Side-chain replacements in a minibinder against the PUA domain of glutamate 5-kinase

A binder to this site on the PUA domain of Streptococcus pneumoniae glutamate 5-kinase must cover aromatic and methionine side chains while accommodating the charged and polar groups around them. Much of the site is loop, with backbone that also offers hydrogen bonds.

Target sequence: QGSIWVDKGAAEALSQHGKSLLLSGIVEAEGAFSYGDIVTVFDKESGKSLGKGRVQFGASALEDMLRSQKAKGVLIYRDDW

Starting design, 87 residues: MKKYSEEELKELRIELIEVLGDLQTMLRDPDATKEEYKKLKEENRKIMEKGEEALKAYEDMKDDEVVREIRHVVDTFYNEIGEVINN

The two are predicted to dock like this:
């Protein structure tokens, strides 16, 4: 049961349906989720839901990646959107 | 077998996620060459070997969240880079 807020660039990439959600585009994450769970993704600026997807990493790993400022990789592959 | 503390496993997980992220960045680059993929694989050989060692050492903890995530990252990296290099 997780929620992910993304920046403008990531929101645009996801809206085009051909892009994966990259860790670099994530602003904030809430809730508990594990690898393989479905989360809801929101546009941080508008607050609107952009959709749901299956995550490649859990909340603990994501928080550590964001805190370290070494966030590289894909949280949700395009095919799991 | 090498022993890892919980914190060392979490650090290894992050390092492996970063390695997979570098590969995924290269996969989005239309100009990336097979030689660049081979170089990426060689540059990260030691960290990937650490991932494989951790998975062997913790086979009896296959349901642990950190262990599952490490397995996922290791398998994904090899599958994706192998598709590029071998095809």
């Amino acid at each position: 049961q997780g929620s992910i807020w993304v920046d403008k660039g990531a929101a645009e990439a996801l809206s085009q349906h051909g892009k994966s959600l990259l860790l670099s585009g994530i602003v904030e994450a809430e809730g508990a989720f594990s690898y393989g769970d479905i989360v809801t993704v929101f546009d941080k600026e508008s607050g609107k839901s952009l959709g749901k997807g299956r995550v490649q990493f859990g909340a603990s790993a994501l928080e550590d990646m964001l805190r370290s400022q070494k966030a590289k990789g894909v949280l949700i592959y395009r095919d799991d959107w | 077998m090498k022993k890892y503390s919980e914190e060392e496993l979490k650090e290894l997980r992050i390092e492996l996620i970063e390695v997979l992220g570098d590969l995924q960045t290269m996969l989005r680059d239309p100009d990336a060459t097979k030689e660049e993929y081979k170089k990426l694989k060689e540059e990260n050989r030691k960290i990937m070997e650490k991932g494989e060692e951790a998975l062997k050492a913790y086979e009896d903890m296959k349901d642990d969240e950190v262990v599952r995530e490490i397995r996922h990252v290791v398998d994904t990296f090899y599958n994706e880079i192998g598709e590029v290099i071998n095809n």

All structures and changes in binding described here come from computation, and none has been checked by experiment.

Initially, binder helix 1 runs across target F57, S60, A61, D64 and M65 toward target Y77, while helix 3 meets target Y35. Each step is made on, and compared with, the best design so far, called the template. Residues belong to the binder unless marked as the target's.

Step 1. I14V is predicted to be beneficial. This helix 1 residue packs against target D64 and M65 both before and after. Valine keeps the branched, nonpolar character with one carbon fewer and may fit more easily, although the unchanged contacts do not explain the gain. V14 enters the template.

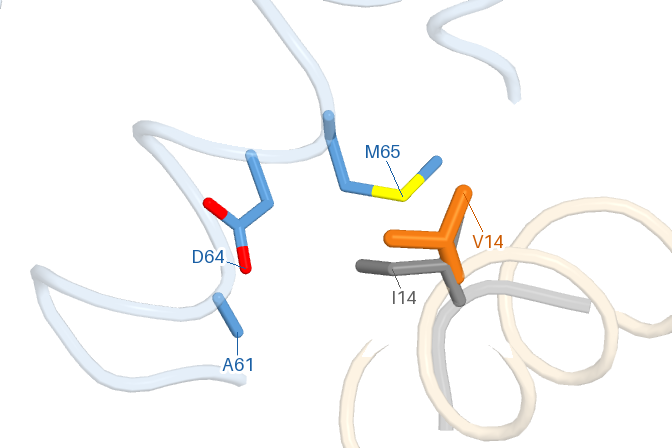
I14V beside target A61, D64 and M65, with the old side chain in gray, the new one in orange and target residues in blue. Throughout, dashed lines are the polar contacts of just the one model drawn; the text counts only contacts that most of the models share.

Step 2. T25D with E52K is predicted to be strongly deleterious. Neither T25 in helix 1 nor E52 in helix 2 has a steady target contact, yet the variant has no reliable bound model. Both replacements alter charge, but the contacts give no reason to blame either. The template is retained.

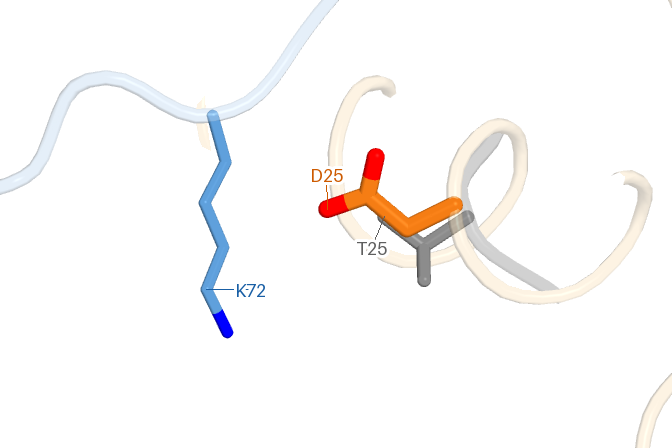
T25D, shown with target K72.

Step 3. With K10R and Q24K, both in helix 1, predicted affinity is lower. K10 only grazes target S60 and D64, whereas R10 forms a salt bridge to D64 but lies near the like-charged target R67. Q24 hydrogen-bonds to target Y77 and the target V74 backbone, while K24 merely packs on Y77. The binder shifts, bringing R13 against target S60 and breaking the hydrogen bond from H72 to target Q56. In this pose, the lost bonds may outweigh the salt bridge. The pair is set aside.

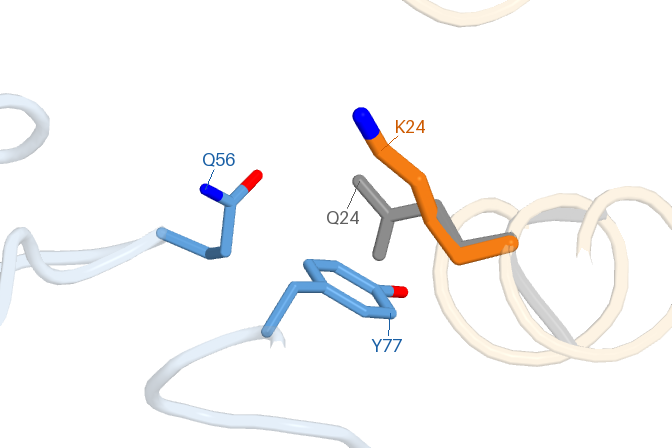
Q24K near target Q56 and Y77, with the old binder laid onto the new pose.

Step 4. G21L with Q24K gives much higher predicted affinity. G21, in helix 1, hardly reaches the target. L21 packs against target Q56, F57, G73 and Y77, and a backbone hydrogen bond links it to Y77. K24 again gives up the glutamine's hydrogen bonds, now lying against target Q56 and Y77.

The binder shifts so that T25 hydrogen-bonds to target Y77, R28 packs on that ring and R13 packs on target S60. It loses the salt bridge from D22 to target K72, and the hydrogen bonds from E69 to target G58 and H72 to target Y35. Leucine plausibly fills space that glycine left empty, though its share is not isolated. Both replacements are carried forward.

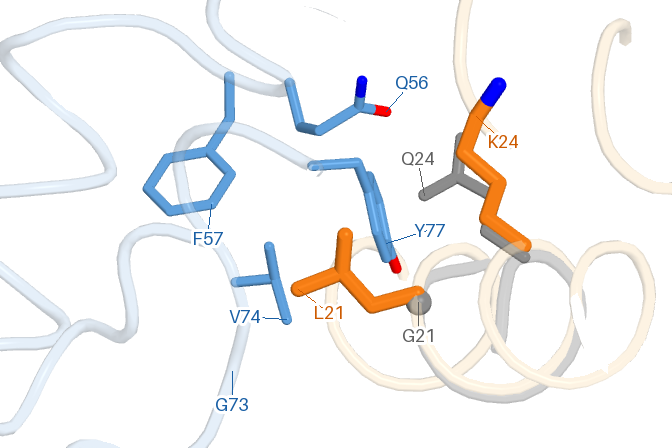
G21L and Q24K among target Q56, F57, G73, V74 and Y77, with the old binder laid onto the new pose.

Step 5. E65S and R68I together are predicted to be strongly deleterious. In the template these helix 3 residues only brush target S60 and Y35, respectively, and without them no dependable pose emerges. Such slight contacts do not account for the effect, and the template stands.

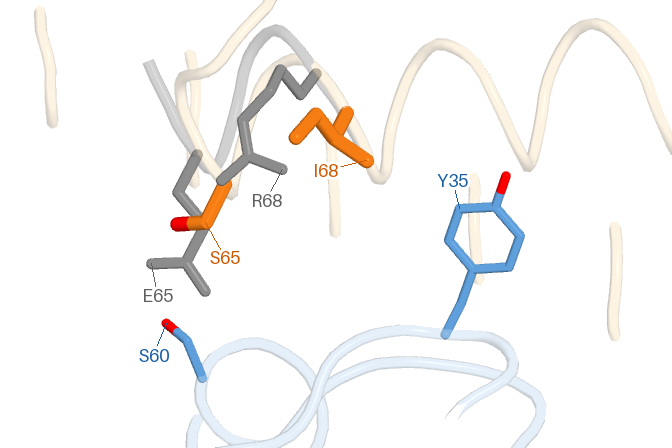
R68I and E65S, shown with target Y35 and S60.

Step 6. Predicted affinity is much lower with K10S. Lysine makes only marginal contact with target D64, but the serine variant cannot be placed on the target with confidence. A long, positive side chain near this carboxylate may matter even without a steady salt bridge. Serine is not adopted.

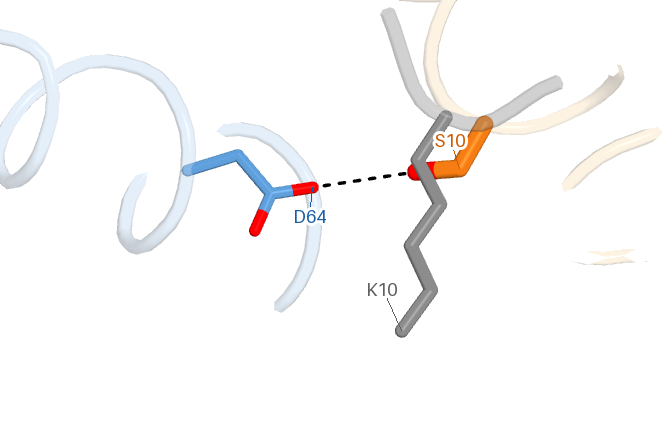
K10S, shown with target D64.

Step 7. K10R with T25D is predicted to be beneficial. R10 turns the marginal contact with target D64 into a salt bridge, and D25 keeps the hydrogen bond that threonine made to target Y77. In helix 3, E65 gains a hydrogen bond to target S60 and E69 regains its bond to the target G58 backbone. Each replacement appeared earlier in a deleterious pair, so its value may depend on its partner or on the pose reached in step 4. Both join the template.

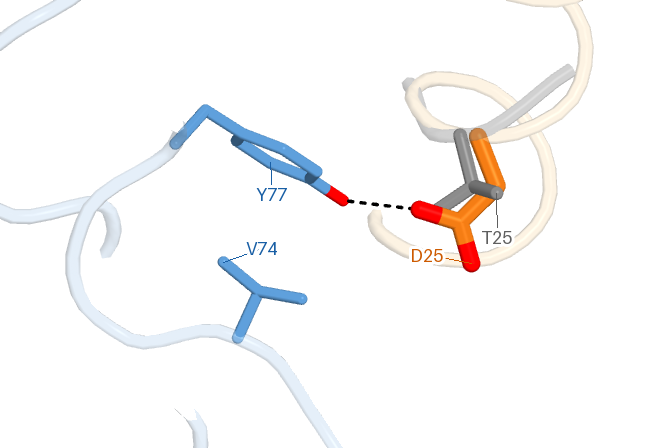
T25D beside target V74 and Y77.

Step 8. For V19A, predicted affinity is much lower. Neither side chain at this helix 1 position contacts the target steadily. L21 gains packing on target F57 but loses the backbone hydrogen bond with target Y77, while K24 leaves target Q56 and E69 loses its bond to target G58. Valine may support the helix's placement indirectly, and it is kept.

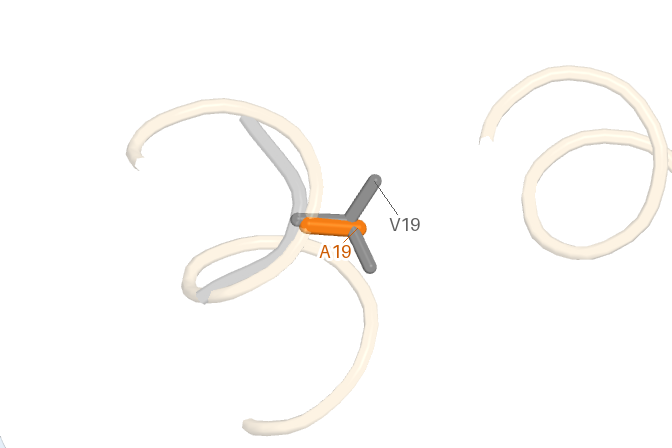
V19A, with no target residue close enough to be drawn.

Step 9. E18L with R68K is predicted to be neutral. In helix 1, L18 packs on target M65, which glutamate scarcely reached, while K68 remains as peripheral to target Y35 as arginine was. The hydrogen bond from E65 to target S60 disappears, possibly offsetting the added nonpolar contact. The template is unchanged.

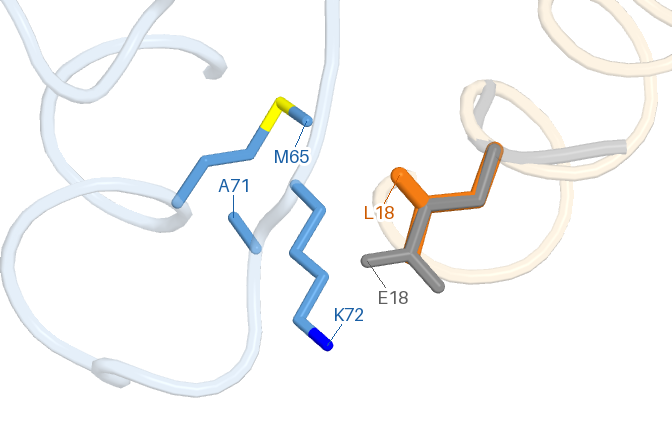
E18L near target M65, A71 and K72.

Step 10. The pair R13D and K24L is predicted to be strongly deleterious. R13, in helix 1, hydrogen-bonds to target S60, packs on S60 and A61, and forms a salt bridge with target D64. K24 rests on target Q56 and Y77. The variant yields no credible pose. Aspartate would be expected to repel D64, but K24L may also contribute. Neither is kept.

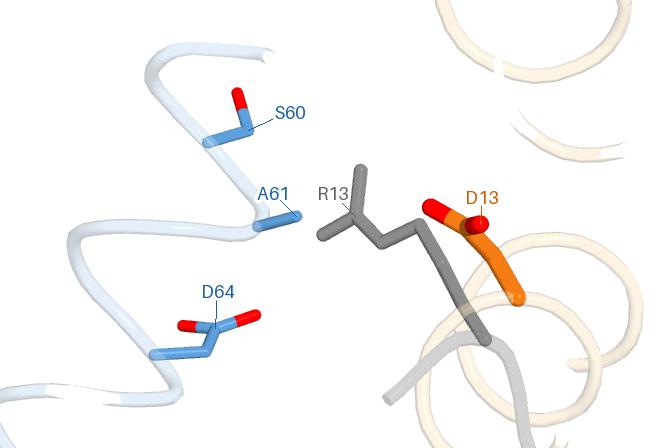
R13D, shown with target S60, A61 and D64.

Step 11. Predicted affinity is lower for E18L with Y58H. L18 now packs on target M65 and A71, but K24 loses contact with target Q56. Position 58, in helix 2, has no steady target contact as either residue. Since E18L was tolerated in step 9, an indirect effect of Y58H is plausible but unproven. The template stays.

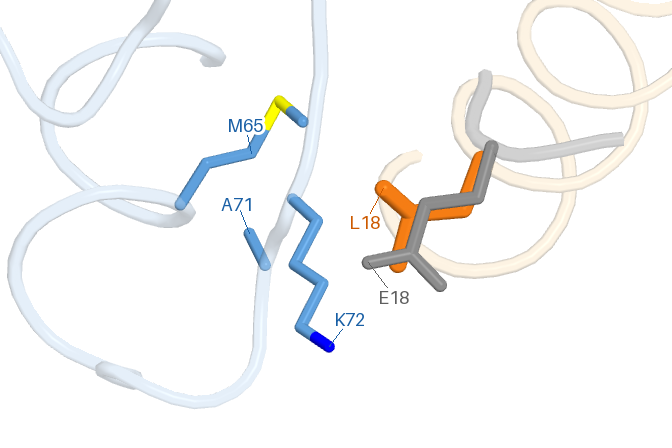
E18L, shown with target M65, A71 and K72.

Step 12. L21T is predicted to be strongly deleterious. Threonine retains packing on target G73 but loses target Q56 and Y77, including the backbone hydrogen bond. E18 gains a bond to the target K72 backbone, while R13, K24 and E69 lose packing on target S60, Q56 and Y35, respectively. This single replacement suggests that the pose depends on leucine's nonpolar reach, and L21 remains.

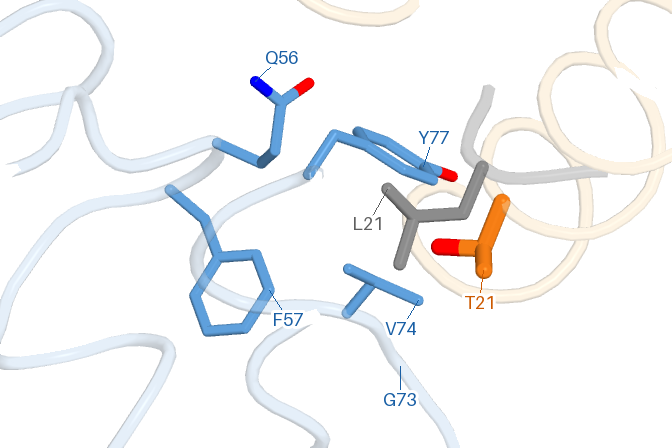
L21T among target Q56, F57, G73, V74 and Y77.

Step 13. T76S leaves predicted affinity essentially unchanged. Neither residue at this helix 3 position engages the target steadily, so the lost methyl group appears dispensable. The template keeps threonine.

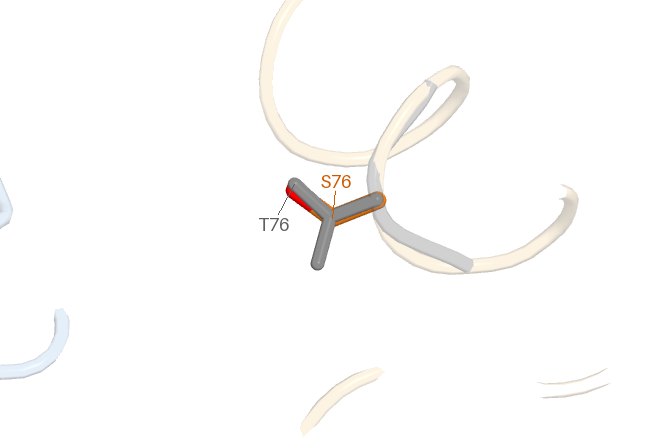
T76S, with no target residue near enough to show.

Step 14. E6R is predicted to be deleterious. This helix 1 position has no steady target contact with either charge. L21 gains packing on target F57 and K24 loses target Q56, but the contacts do not reveal how the reversal acts. E6 is retained.

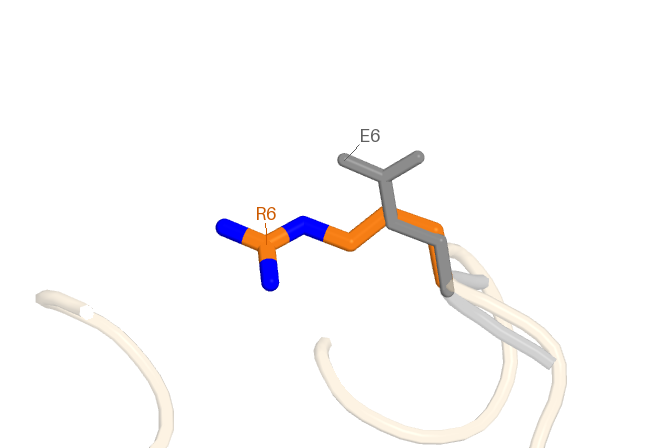
E6R, with no target residue within drawing range.

Step 15. The predicted effect of V73L is neutral. Neither side chain, in helix 3, holds a target contact. R10 and V14 gain packing on target D64 while E69 loses its bond to target G58, changes that may balance. The template is unaltered.

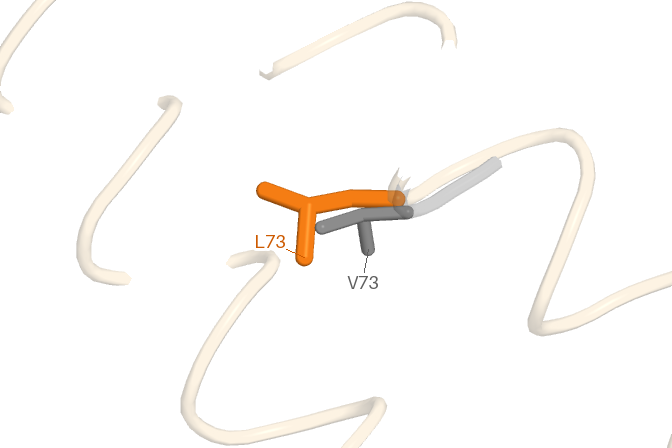
V73L, with no target residue close enough to appear.

Step 16. With R28Q and E65D, predicted affinity is lower. R28, in helix 1, packs on target Y77 and forms salt bridges with target D79 and D80, whereas uncharged glutamine keeps only the packing. D65, shorter than glutamate, no longer reaches target S60. Either loss could contribute, and neither replacement is adopted.

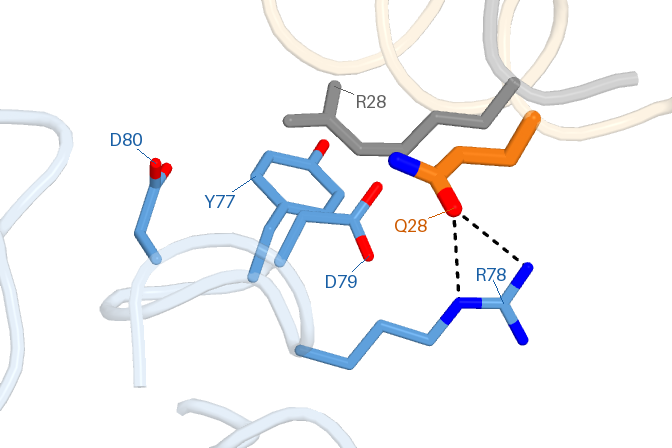
R28Q beside target Y77, R78, D79 and D80.

Step 17. R68K alone is predicted to be neutral. Both positive side chains only skim target Y35 and appear interchangeable. This suggests that E18L also had little net effect in step 9. R68 stays in the template.

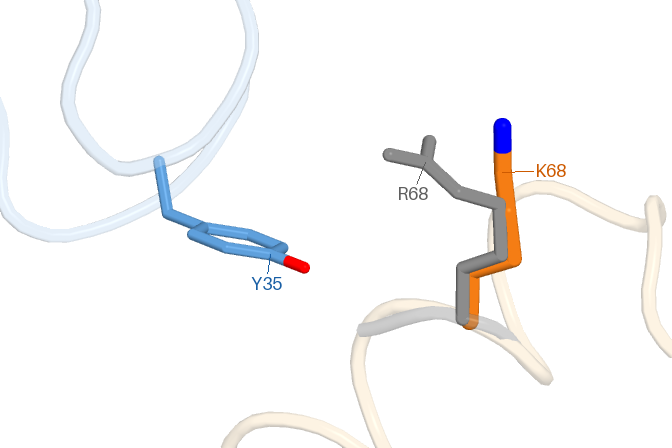
R68K near target Y35.

Step 18. V14A with E65G gives much lower predicted affinity. V14 packs on target M65 and E65 hydrogen-bonds to target S60, and no reliable pose survives their replacement. Alanine may be too small to cover the methionine, and glycine can destabilize a helix, but the effects cannot be separated. Both are discarded.

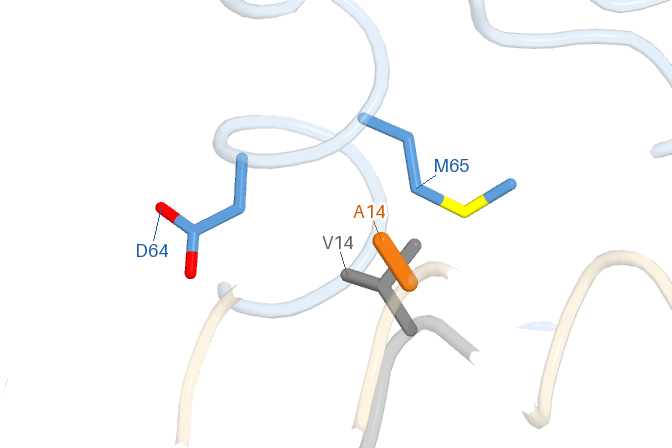
V14A, shown with target D64 and M65.

Step 19. R10K with E18F is predicted to be deleterious. F18 adds packing on target M65 and K70, but K10 reduces the salt bridge with target D64 to a glancing contact. The hydrogen bonds from E65 to target S60 and E69 to target G58 also disappear. The aromatic contact apparently fails to repay these losses, and the template is retained.

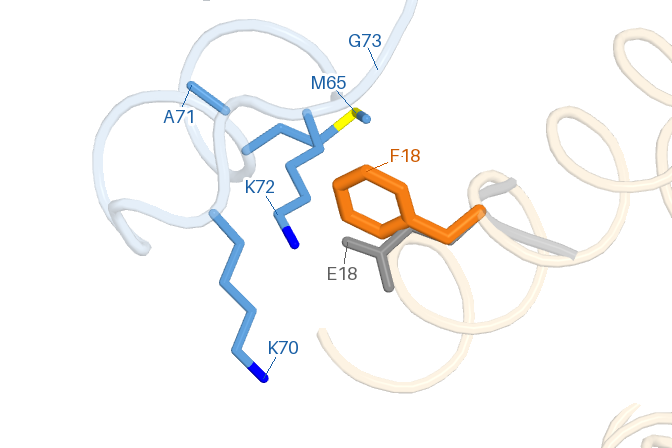
E18F among target M65, K70, A71, K72 and G73.

The best design is the template from step 7, carrying K10R, I14V, G21L, Q24K and T25D. Its interface is modelled with confidence, and its predicted affinity is much higher than that of the starting design.

Final sequence: MKKYSEEELRELRVELIEVLLDLKDMLRDPDATKEEYKKLKEENRKIMEKGEEALKAYEDMKDDEVVREIRHVVDTFYNEIGEVINN

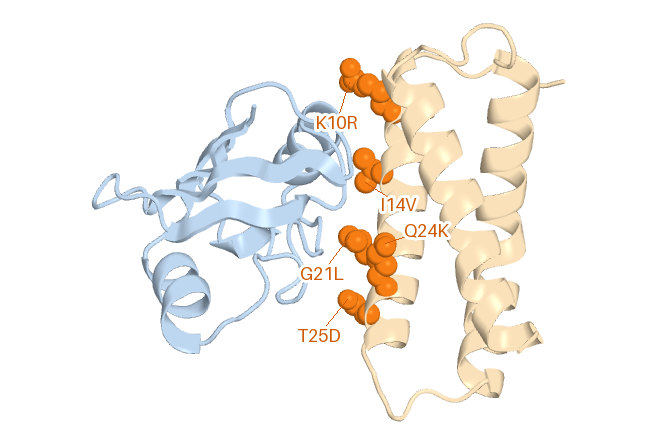
The final complex, with the target in pale blue, the binder in pale orange and side chains that differ from the start as orange spheres.

The predictions favor a helix with a nonpolar middle and positive charges on either side. In the middle, V14 and I17 cover target M65, I17 also meets target F57, and L21 reaches target Q56, G73 and Y77. On one side, R10 and R13 pair with target D64. On the other, R28 pairs with target D79 and D80, while K24 packs on target Y77 and D25 accepts its hydrogen bond. Helix 3 adds glutamates at 65 and 69 for target S60 and the G58 backbone, with E69 and H72 against target Y35.

The clearest things to avoid, by prediction, are a short polar residue at 10 or 21, alanine at 19 and arginine at 6, although the last two positions lack steady target contact. Paired replacements also argue, less directly, against removing the positive charge at 13 or 28, or shortening V14 or E65. Added nonpolar bulk at 18 brings no predicted gain in the combinations tried, and conservative replacements at 68, 73 and 76 are predicted to be neutral.